Shaping an antibody against a FxLYD domain-containing protein

How does an antibody grip a surface where oily side chains sit among acids, bases and exposed backbone? Covering the oily parts is favorable, but each polar group stripped of water needs a new partner. We meet this problem on a FxLYD domain-containing protein from Phenylobacterium sp., and our binder is an antibody Fv.

Here is the target: MIELIFAAALANSIAAPPGIWARARWGAMRPNIELEIENRSTVKAWLVDVTCKAYDARGAVVAVSTSNVAELEPGERTKTWAVADGRATAVRFACNVDVNDWRRPD

And here is the starting design: VH: QVQLVQSGAEVKKPGASVKVSCETSGYDFTDYIMSWVRQAPGHGLEWMGWILPRSGITNYAQKLQGRVTMTTDTSTSTAYMELRSLRSDDTAVYYCARPLRGSFFSGYWGQGTLVTVSS VL: DIQMTQSPSSVSASVGDRVTITCRASQGIFNGVAWFQHKPGKAPKLLIYATSNLQSGVPSRFSGSGSGTDFTLTISSLQPEDFATYYCQQSDKKSPTFGQGTRLEIK

Computed backbone of the complex, before any changes:
Amino acid sequence: MIELIFAAALANSIAAPPGIWARARWGAMRPNIELEIENRSTVKAWLVDVTCKAYDARGAVVAVSTSNVAELEPGERTKTWAVADGRATAVRFACNVDVNDWRRPD
Amino acid sequence: QVQLVQSGAEVKKPGASVKVSCETSGYDFTDYIMSWVRQAPGHGLEWMGWILPRSGITNYAQKLQGRVTMTTDTSTSTAYMELRSLRSDDTAVYYCARPLRGSFFSGYWGQGTLVTVSS
Amino acid sequence: DIQMTQSPSSVSASVGDRVTITCRASQGIFNGVAWFQHKPGKAPKLLIYATSNLQSGVPSRFSGSGSGTDFTLTISSLQPEDFATYYCQQSDKKSPTFGQGTRLEIK
């Protein structure tokens, strides 16, 4: 029970609004986070930000990093990066995708 | 064919304001941000801010917060940059620049507008 | 903001020389850098974007490389028209800041 809760709290995550698909994983080189973002809506998205928080083994935030894409056409997929921690102490990350301007997906 | 044509040179006194225009053609004005960059004599390029014409969203360089206003007129495909409370160190060539698709890299540039601030 | 520091501040070189200019970011970046050539009285000209992509119409003697915090612009055989000031630009934080510039002068 405690082990199960602890394991779930250590999982990496990325959250995105409706119409955006996103994937995040540790890069081949520490401490980069590889990001992949696709606009699966029917409308163009502008000012797409990905904000990642990185956590050490104690659960403390050790870095906050933002990546951005100026615009993303419907159906377009792109790759970008975030940096989890320049000292490589991070063991987990959580990211959020925000679209700051778009015509509302129908 | 992307073209950015700026207004002419201006001479201003300290404390005044200046408004530089950037008329665009050859692309959909509302699809891209418009950045403003300046270069003072003897100095490097300094990013001032950008505006997204579609929605009016702006992002200004911290050092210029409170003194700069960027606006657009979509009916004329024209961007404007107004700098207030001018000082002598605002003497510079001011450029508008449109990014490359999908990025904030300044791919297309206006010809520049010299603004001279002198007493 | 991410600070971009160029090195050297100036370089004196002869036609035919190989010239390398570096740009260092204050933290790791991943959108890469753009490189610009700027001559007095003209608008800056984009040479390279996203670290290593040559802009259309730019001679192949220009090349770029790098990752993380360290980026380079190389001119493999300097031509008379290459004497100018060169700038790098990053775009990682919606605040696309420039390096301070490297002046390339004829020896």

Every structure and outcome we discuss is computed by a model, with no experimental check. Numbering runs sequentially along each chain. Antibody residues carry the label VH or VL, and unlabelled residues belong to the target. Each variant is compared with the baseline, the best design so far.

We begin with VH T30V/R101Y and VL K94I. The model cannot place the starting antibody reliably, so we cannot say what the old residues touch. This variant is predicted to bind worse. Its placement is also uncertain, leaving no contacts to explain why.

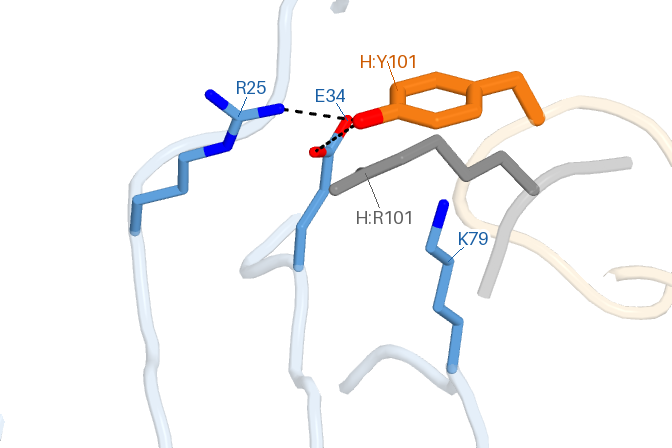
VH R101Y near R25, E34 and K79, with the old binder laid onto the new pose; in close-ups, old side chains are gray, new ones orange and target residues blue. Throughout, dashed lines are the polar contacts of just the one model drawn; a bond that most other predictions lack is treated as absent in the text.

Next comes VH Y32F/L52P/R54Y, again from the unplaced start. These changes are expected to reduce affinity. No dependable pose emerges, and we cannot separate their effects.

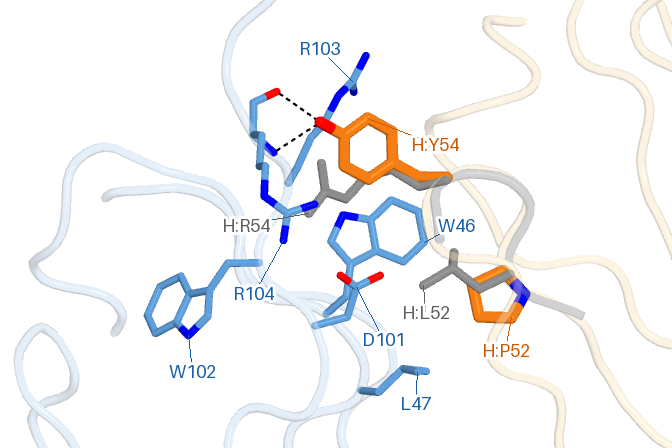
VH R54Y/L52P near W46, L47, D101 and R103.

Now take VH L52S alone, swapping a leucine with no known partners for a small polar residue. By the model, this antibody is less likely to bind. Hydrophobic bulk may matter here, though without a settled pose that is a guess.

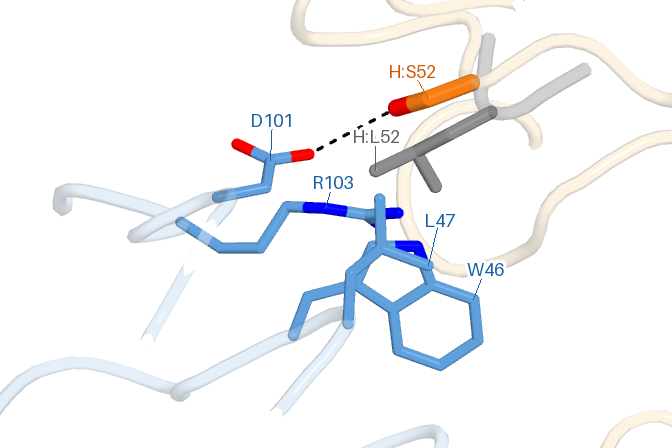
VH L52S beside W46, L47, D101 and R103.

Still on the starting design, VL I29T puts a hydroxyl into CDR-L1. It is predicted to improve binding and becomes the baseline. The antibody now has a pose we can read, although the threonine makes no consistent contact in it, so the gain is unexplained.

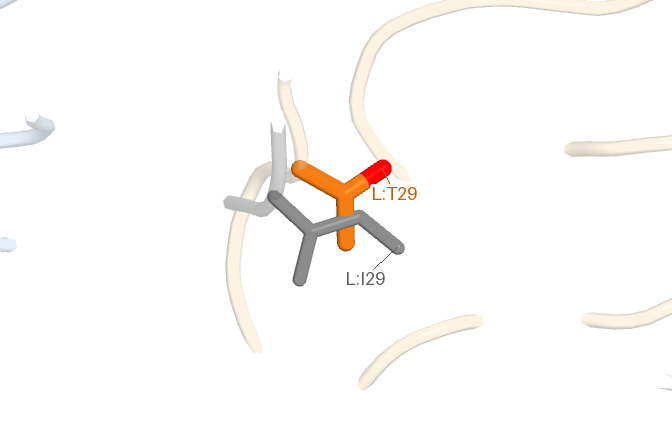
VL I29T, with no target residue near enough to draw.

VL K93G removes a CDR-L3 lysine that grazes T66 and N68. The variant is predicted to bind worse. Its pose becomes uncertain, which such faint contacts hardly explain.

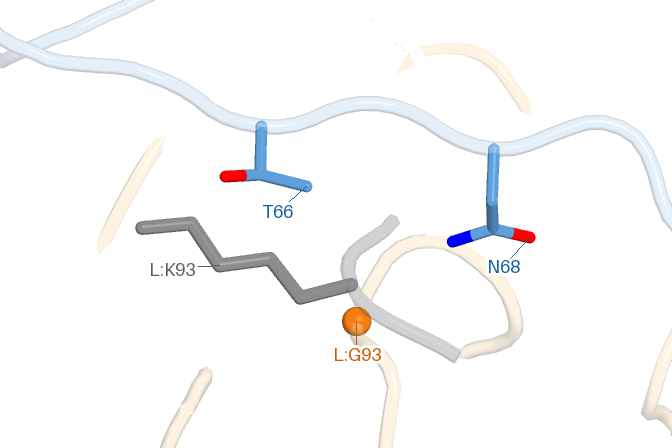
VL K93G beside T66 and N68.

Consider VH D28W/W50V with VL K93H. The aspartate brushes R103, the tryptophan rests on L47, and the lysine skims T66 and N68. We get a large predicted loss of affinity, with no reliable placement. Uncovering hydrophobic L47 is a plausible cause, though that change is not tested alone.

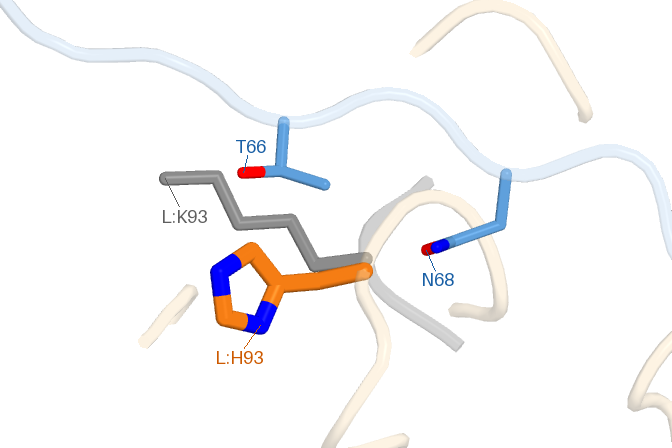
VL K93H beside T66 and N68.

Now we try VH R54Y/R101K with VL G32V. In CDR-H2, VH R54 lies against W46 and R103, forms a salt bridge with D101 and hydrogen bonds to the W102 backbone. In CDR-H3, VH R101 pairs with E76, while VL G32 has no regular partner. The combination is expected to enhance affinity, and we carry it forward.

The tyrosine lies against R103, the lysine pairs with both E71 and E76, and the valine meets W81. Meanwhile VH D31, VH Y32 and VH I57 lose contacts with W46, E71 and L47, respectively. Removing a positive charge beside R103 while keeping one between the glutamates may outweigh those losses.

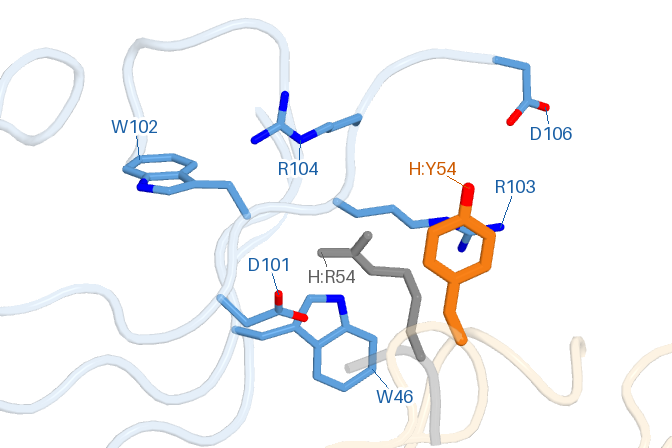
VH R54Y among W46, D101, W102 and R103.

The next variant combines VH I57S with VL A50P/K93G. The isoleucine presses against D101, the alanine has no lasting contact, and the lysine's backbone now hydrogen bonds to N68. This design is predicted to bind better and becomes our baseline.

The serine hydrogen bonds to D101, probably suiting a carboxylate better than hydrocarbon does. The proline has no steady partner, and the glycine just brushes N68. Elsewhere, VH D31 and VH Y54 engage W46 and VH Y32 regains E71, while VH T30 and VH D31 lose bonds to R103 and VH K101 loses its bridge to E71. Notice that VL K93G, unfavorable alone earlier, is either tolerated or outweighed here.

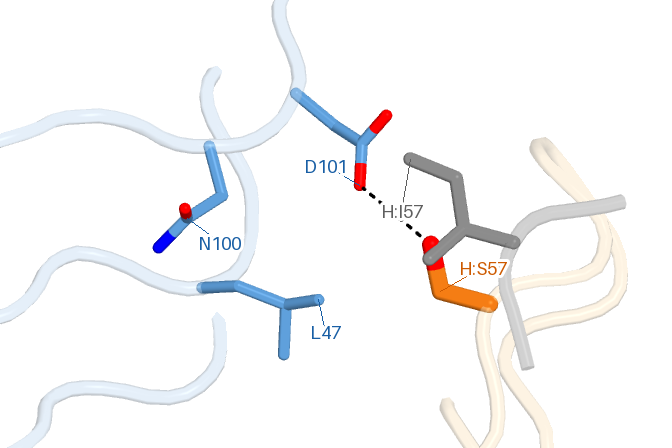
VH I57S near L47, N100 and D101.

What about VH Y32D/L52R/Y54R/F104M? VH Y32 touches E71, and VH L52 covers W46, L47 and D101. VH Y54 meets W46, R103 and the R104 backbone, while VH F104 sits on L47, N68 and A70. The changes are predicted to impair binding severely, and the pose is no longer trustworthy. Putting charges around W46 and L47 probably disrupts their hydrophobic packing.

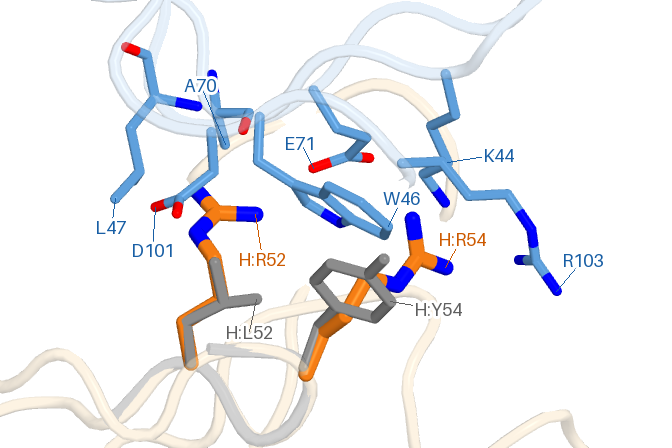
VH L52R/Y54R, laid onto the earlier pose, near W46, L47, D101 and R103.

We turn to VH T30I/L52I/S55T with VL P96W. VH T30 grazes W46, VH L52 covers W46, L47 and D101, VH S55 hydrogen bonds to D101, and VL P96 has no stable contact. Predicted binding improves, so we keep all four changes.

VH I52 stays on W46 and L47, and VH T55 keeps the hydrogen bond while nestling against W46, D101 and R103. VH I30 still only grazes W46, and VL W96 finds no steady partner. Nearby, VH I33 settles on W46 and VH Y54 shifts from R103 to K44 and P105, while VH D31 loses its bond to W46 and VH Y32 eases off E71. Threonine's extra methyl may help enclose W46, but the credit belongs to the set.

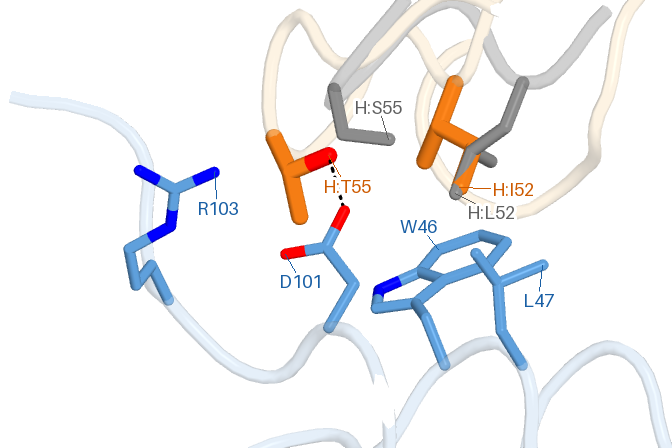
VH L52I/S55T beside W46, L47, D101 and R103.

In VH I33L/L100E with VL S95T, only the isoleucine starts with a steady contact, against W46. Predicted affinity is essentially unchanged, and the baseline stays. The new leucine only skims W46, and the other two make no regular contact, suggesting some tolerance at these positions.

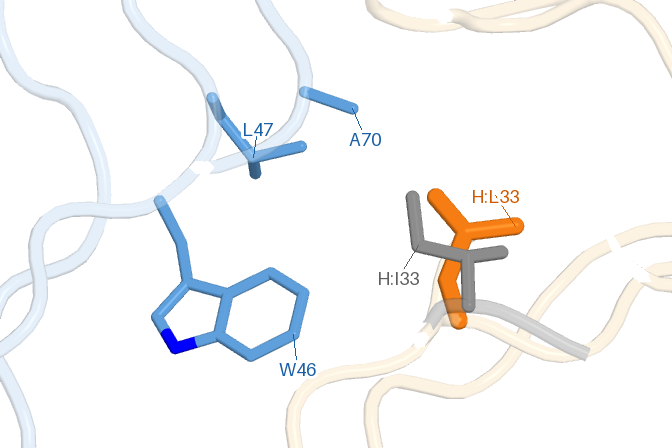
VH I33L near W46, L47 and A70.

Next is VH D31S/S57E with VL G93E. The aspartate holds K44 through a salt bridge and a backbone hydrogen bond, though it sits near the like charge of E73. The serine bonds to D101, and the glycine lightly touches L47, D49 and N68. By the model, this variant is far less likely to bind, and it has no clear placement. The glutamates may be repelled by D101 and D49, just as the attraction to K44 disappears.

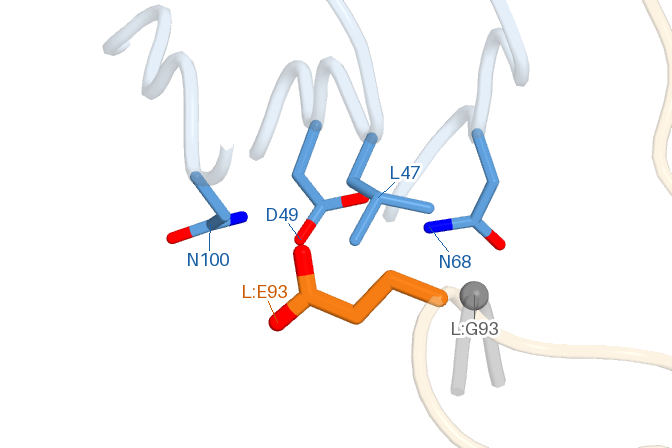
VL G93E, laid onto the earlier pose, near L47, D49 and N68.

Now consider VH Y54R/K101S/F104R with VL G93F. The tyrosine lies against K44, W46, R104 and P105, and the lysine again bridges E71 and E76. The phenylalanine covers L47, N68, V69 and A70, with the glycine grazing L47, D49 and N68. Affinity is expected to fall sharply, and no convincing pose remains. Likely contributors are the lost salt bridges, one arginine among basic residues and another on an uncharged patch.

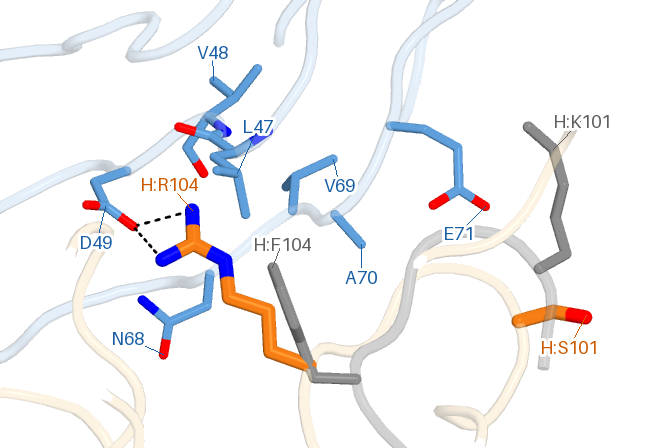
VH F104R/K101S near L47, N68, V69, A70 and E71.

VL G28Y/T29L/G93N alters only the light chain. VL G28 brushes V64, and VL G93 skims L47, D49 and N68. VL T29 by now rests on V64 and S65, with its backbone hydrogen bonded to S65 and the T66 backbone. This variant is predicted to bind worse. The asparagine meets L47 and bonds to D49, but the tyrosine only grazes G86 and the leucine has no firm contact. Losing that strand seems to cost more than the asparagine supplies.

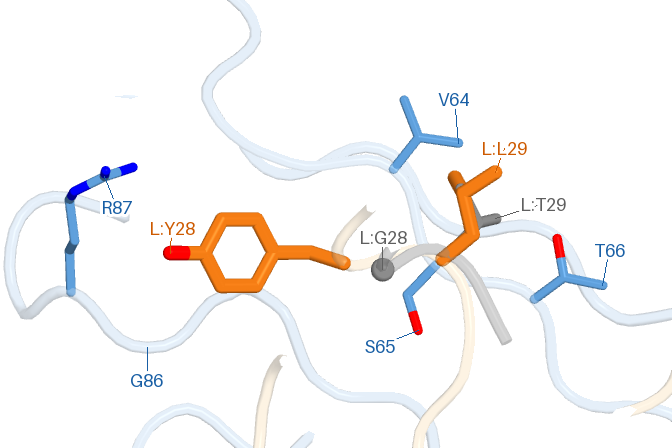
VL T29L/G28Y near V64, S65, T66 and G86.

With VH Y32W/K101I/F104L, we replace a tyrosine brushing W46 and E71, the lysine bridging E71 and E76, and the ring over L47 and A70. The set is expected to reduce affinity greatly. The model cannot settle on a pose, perhaps because isoleucine cannot pair with acids and leucine covers less surface than phenylalanine.

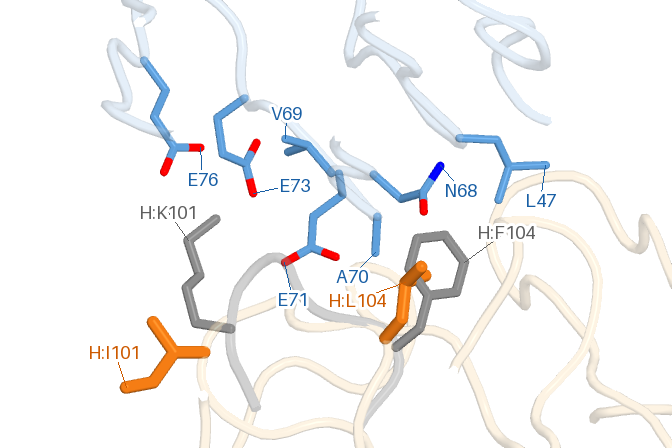
VH F104L/K101I, laid onto the earlier pose, near L47, A70, E71 and E76.

VH I33W/K101R with VL F30S changes the isoleucine on W46, that same bridging lysine, and a phenylalanine resting on T66. Predicted binding is far worse, and the placement becomes doubtful. Arginine keeps the charge, so we might suspect its shape, crowding at W46 or lost packing on T66.

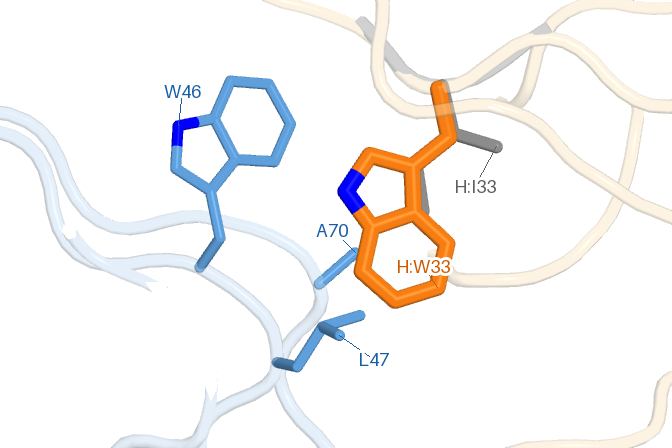
VH I33W, laid onto the earlier pose, near W46, L47 and A70.

Take VH Y54E/G102L with VL T29V. The tyrosine lies among K44, W46, R104 and P105, the glycine's backbone hydrogen bonds to E71 and the A70 backbone, and the threonine holds the strand from V64 to T66. The model makes this antibody much less likely to bind and cannot position it reliably. Glutamate may be a poor substitute for a ring despite its basic neighbors, and leucine may block the close backbone approach.

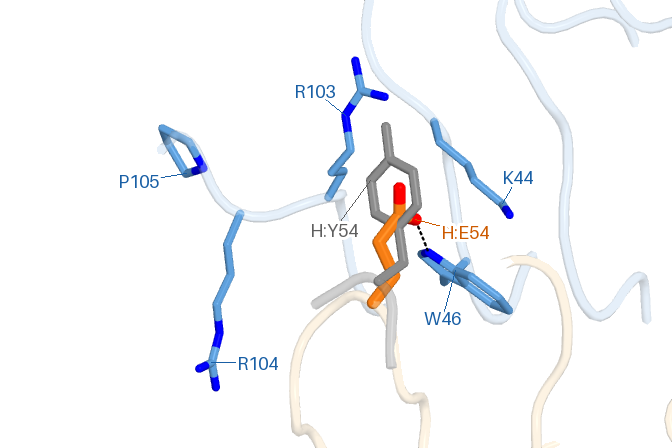
VH Y54E among K44, W46, R103, R104 and P105.

VH G102E/F104L with VL S91R replaces the glycine against A70 and E71, the phenylalanine over L47 and N68 to A70, and a serine grazing N68. These changes are predicted to impair binding greatly, leaving no dependable pose. An acid beside E71 and thinner cover over L47 could both contribute.

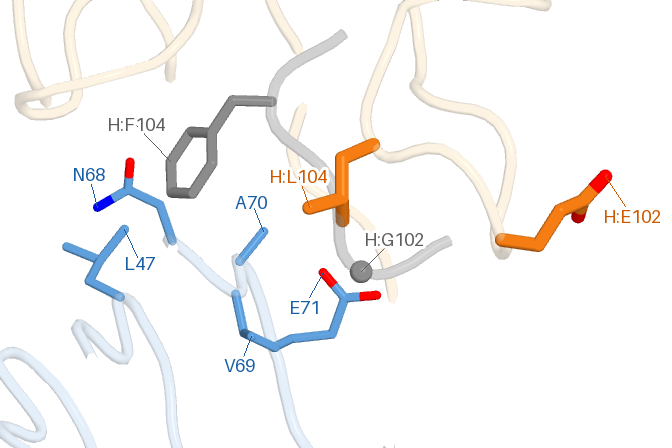
VH F104L/G102E, laid onto the earlier pose, near L47, N68, A70 and E71.

Our best design therefore carries VH T30I/L52I/R54Y/S55T/I57S/R101K and VL I29T/G32V/A50P/K93G/P96W. It is predicted to bind far better than the start, although confidence in its modelled interface is only moderate.

Here is its sequence: VH: QVQLVQSGAEVKKPGASVKVSCETSGYDFIDYIMSWVRQAPGHGLEWMGWIIPYTGSTNYAQKLQGRVTMTTDTSTSTAYMELRSLRSDDTAVYYCARPLKGSFFSGYWGQGTLVTVSS VL: DIQMTQSPSSVSASVGDRVTITCRASQGTFNVVAWFQHKPGKAPKLLIYPTSNLQSGVPSRFSGSGSGTDFTLTISSLQPEDFATYYCQQSDGKSWTFGQGTRLEIK

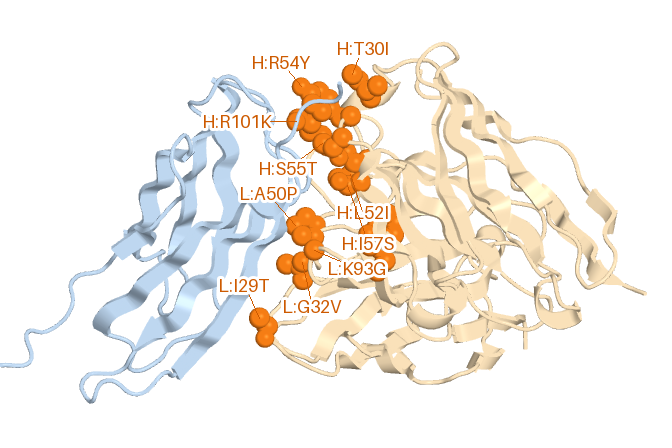
The whole final complex, with the target pale blue, the binder pale orange and side chains that differ from the start as orange spheres.

So what does this target want? Most changes come in groups, so our reading of single positions is an inference. The predictions favor hydrophobic cover for W46 and L47 from VH I33, VH W50 and VH I52, flanked by aromatic rings at VH Y54 and VH F104. Around that patch, they favor small hydroxyl side chains at VH T55 and VH S57 for D101, an acid at VH D31 for K44, and a lysine at VH K101 for E71 and E76. Backbone bonds appear to matter too, with glycine at VH G102 against A70 and threonine at VL T29 along S65 and T66. Beside them, VL F30 covers T66 and VL N31 bonds to the V83 backbone.

The predictions discourage acids facing D49, E71 or D101, charges replacing the hydrophobic cover, and much added bulk at VH positions 33 and 102. They favor a binder that keeps the oily patch covered and offers the surrounding charges complementary partners.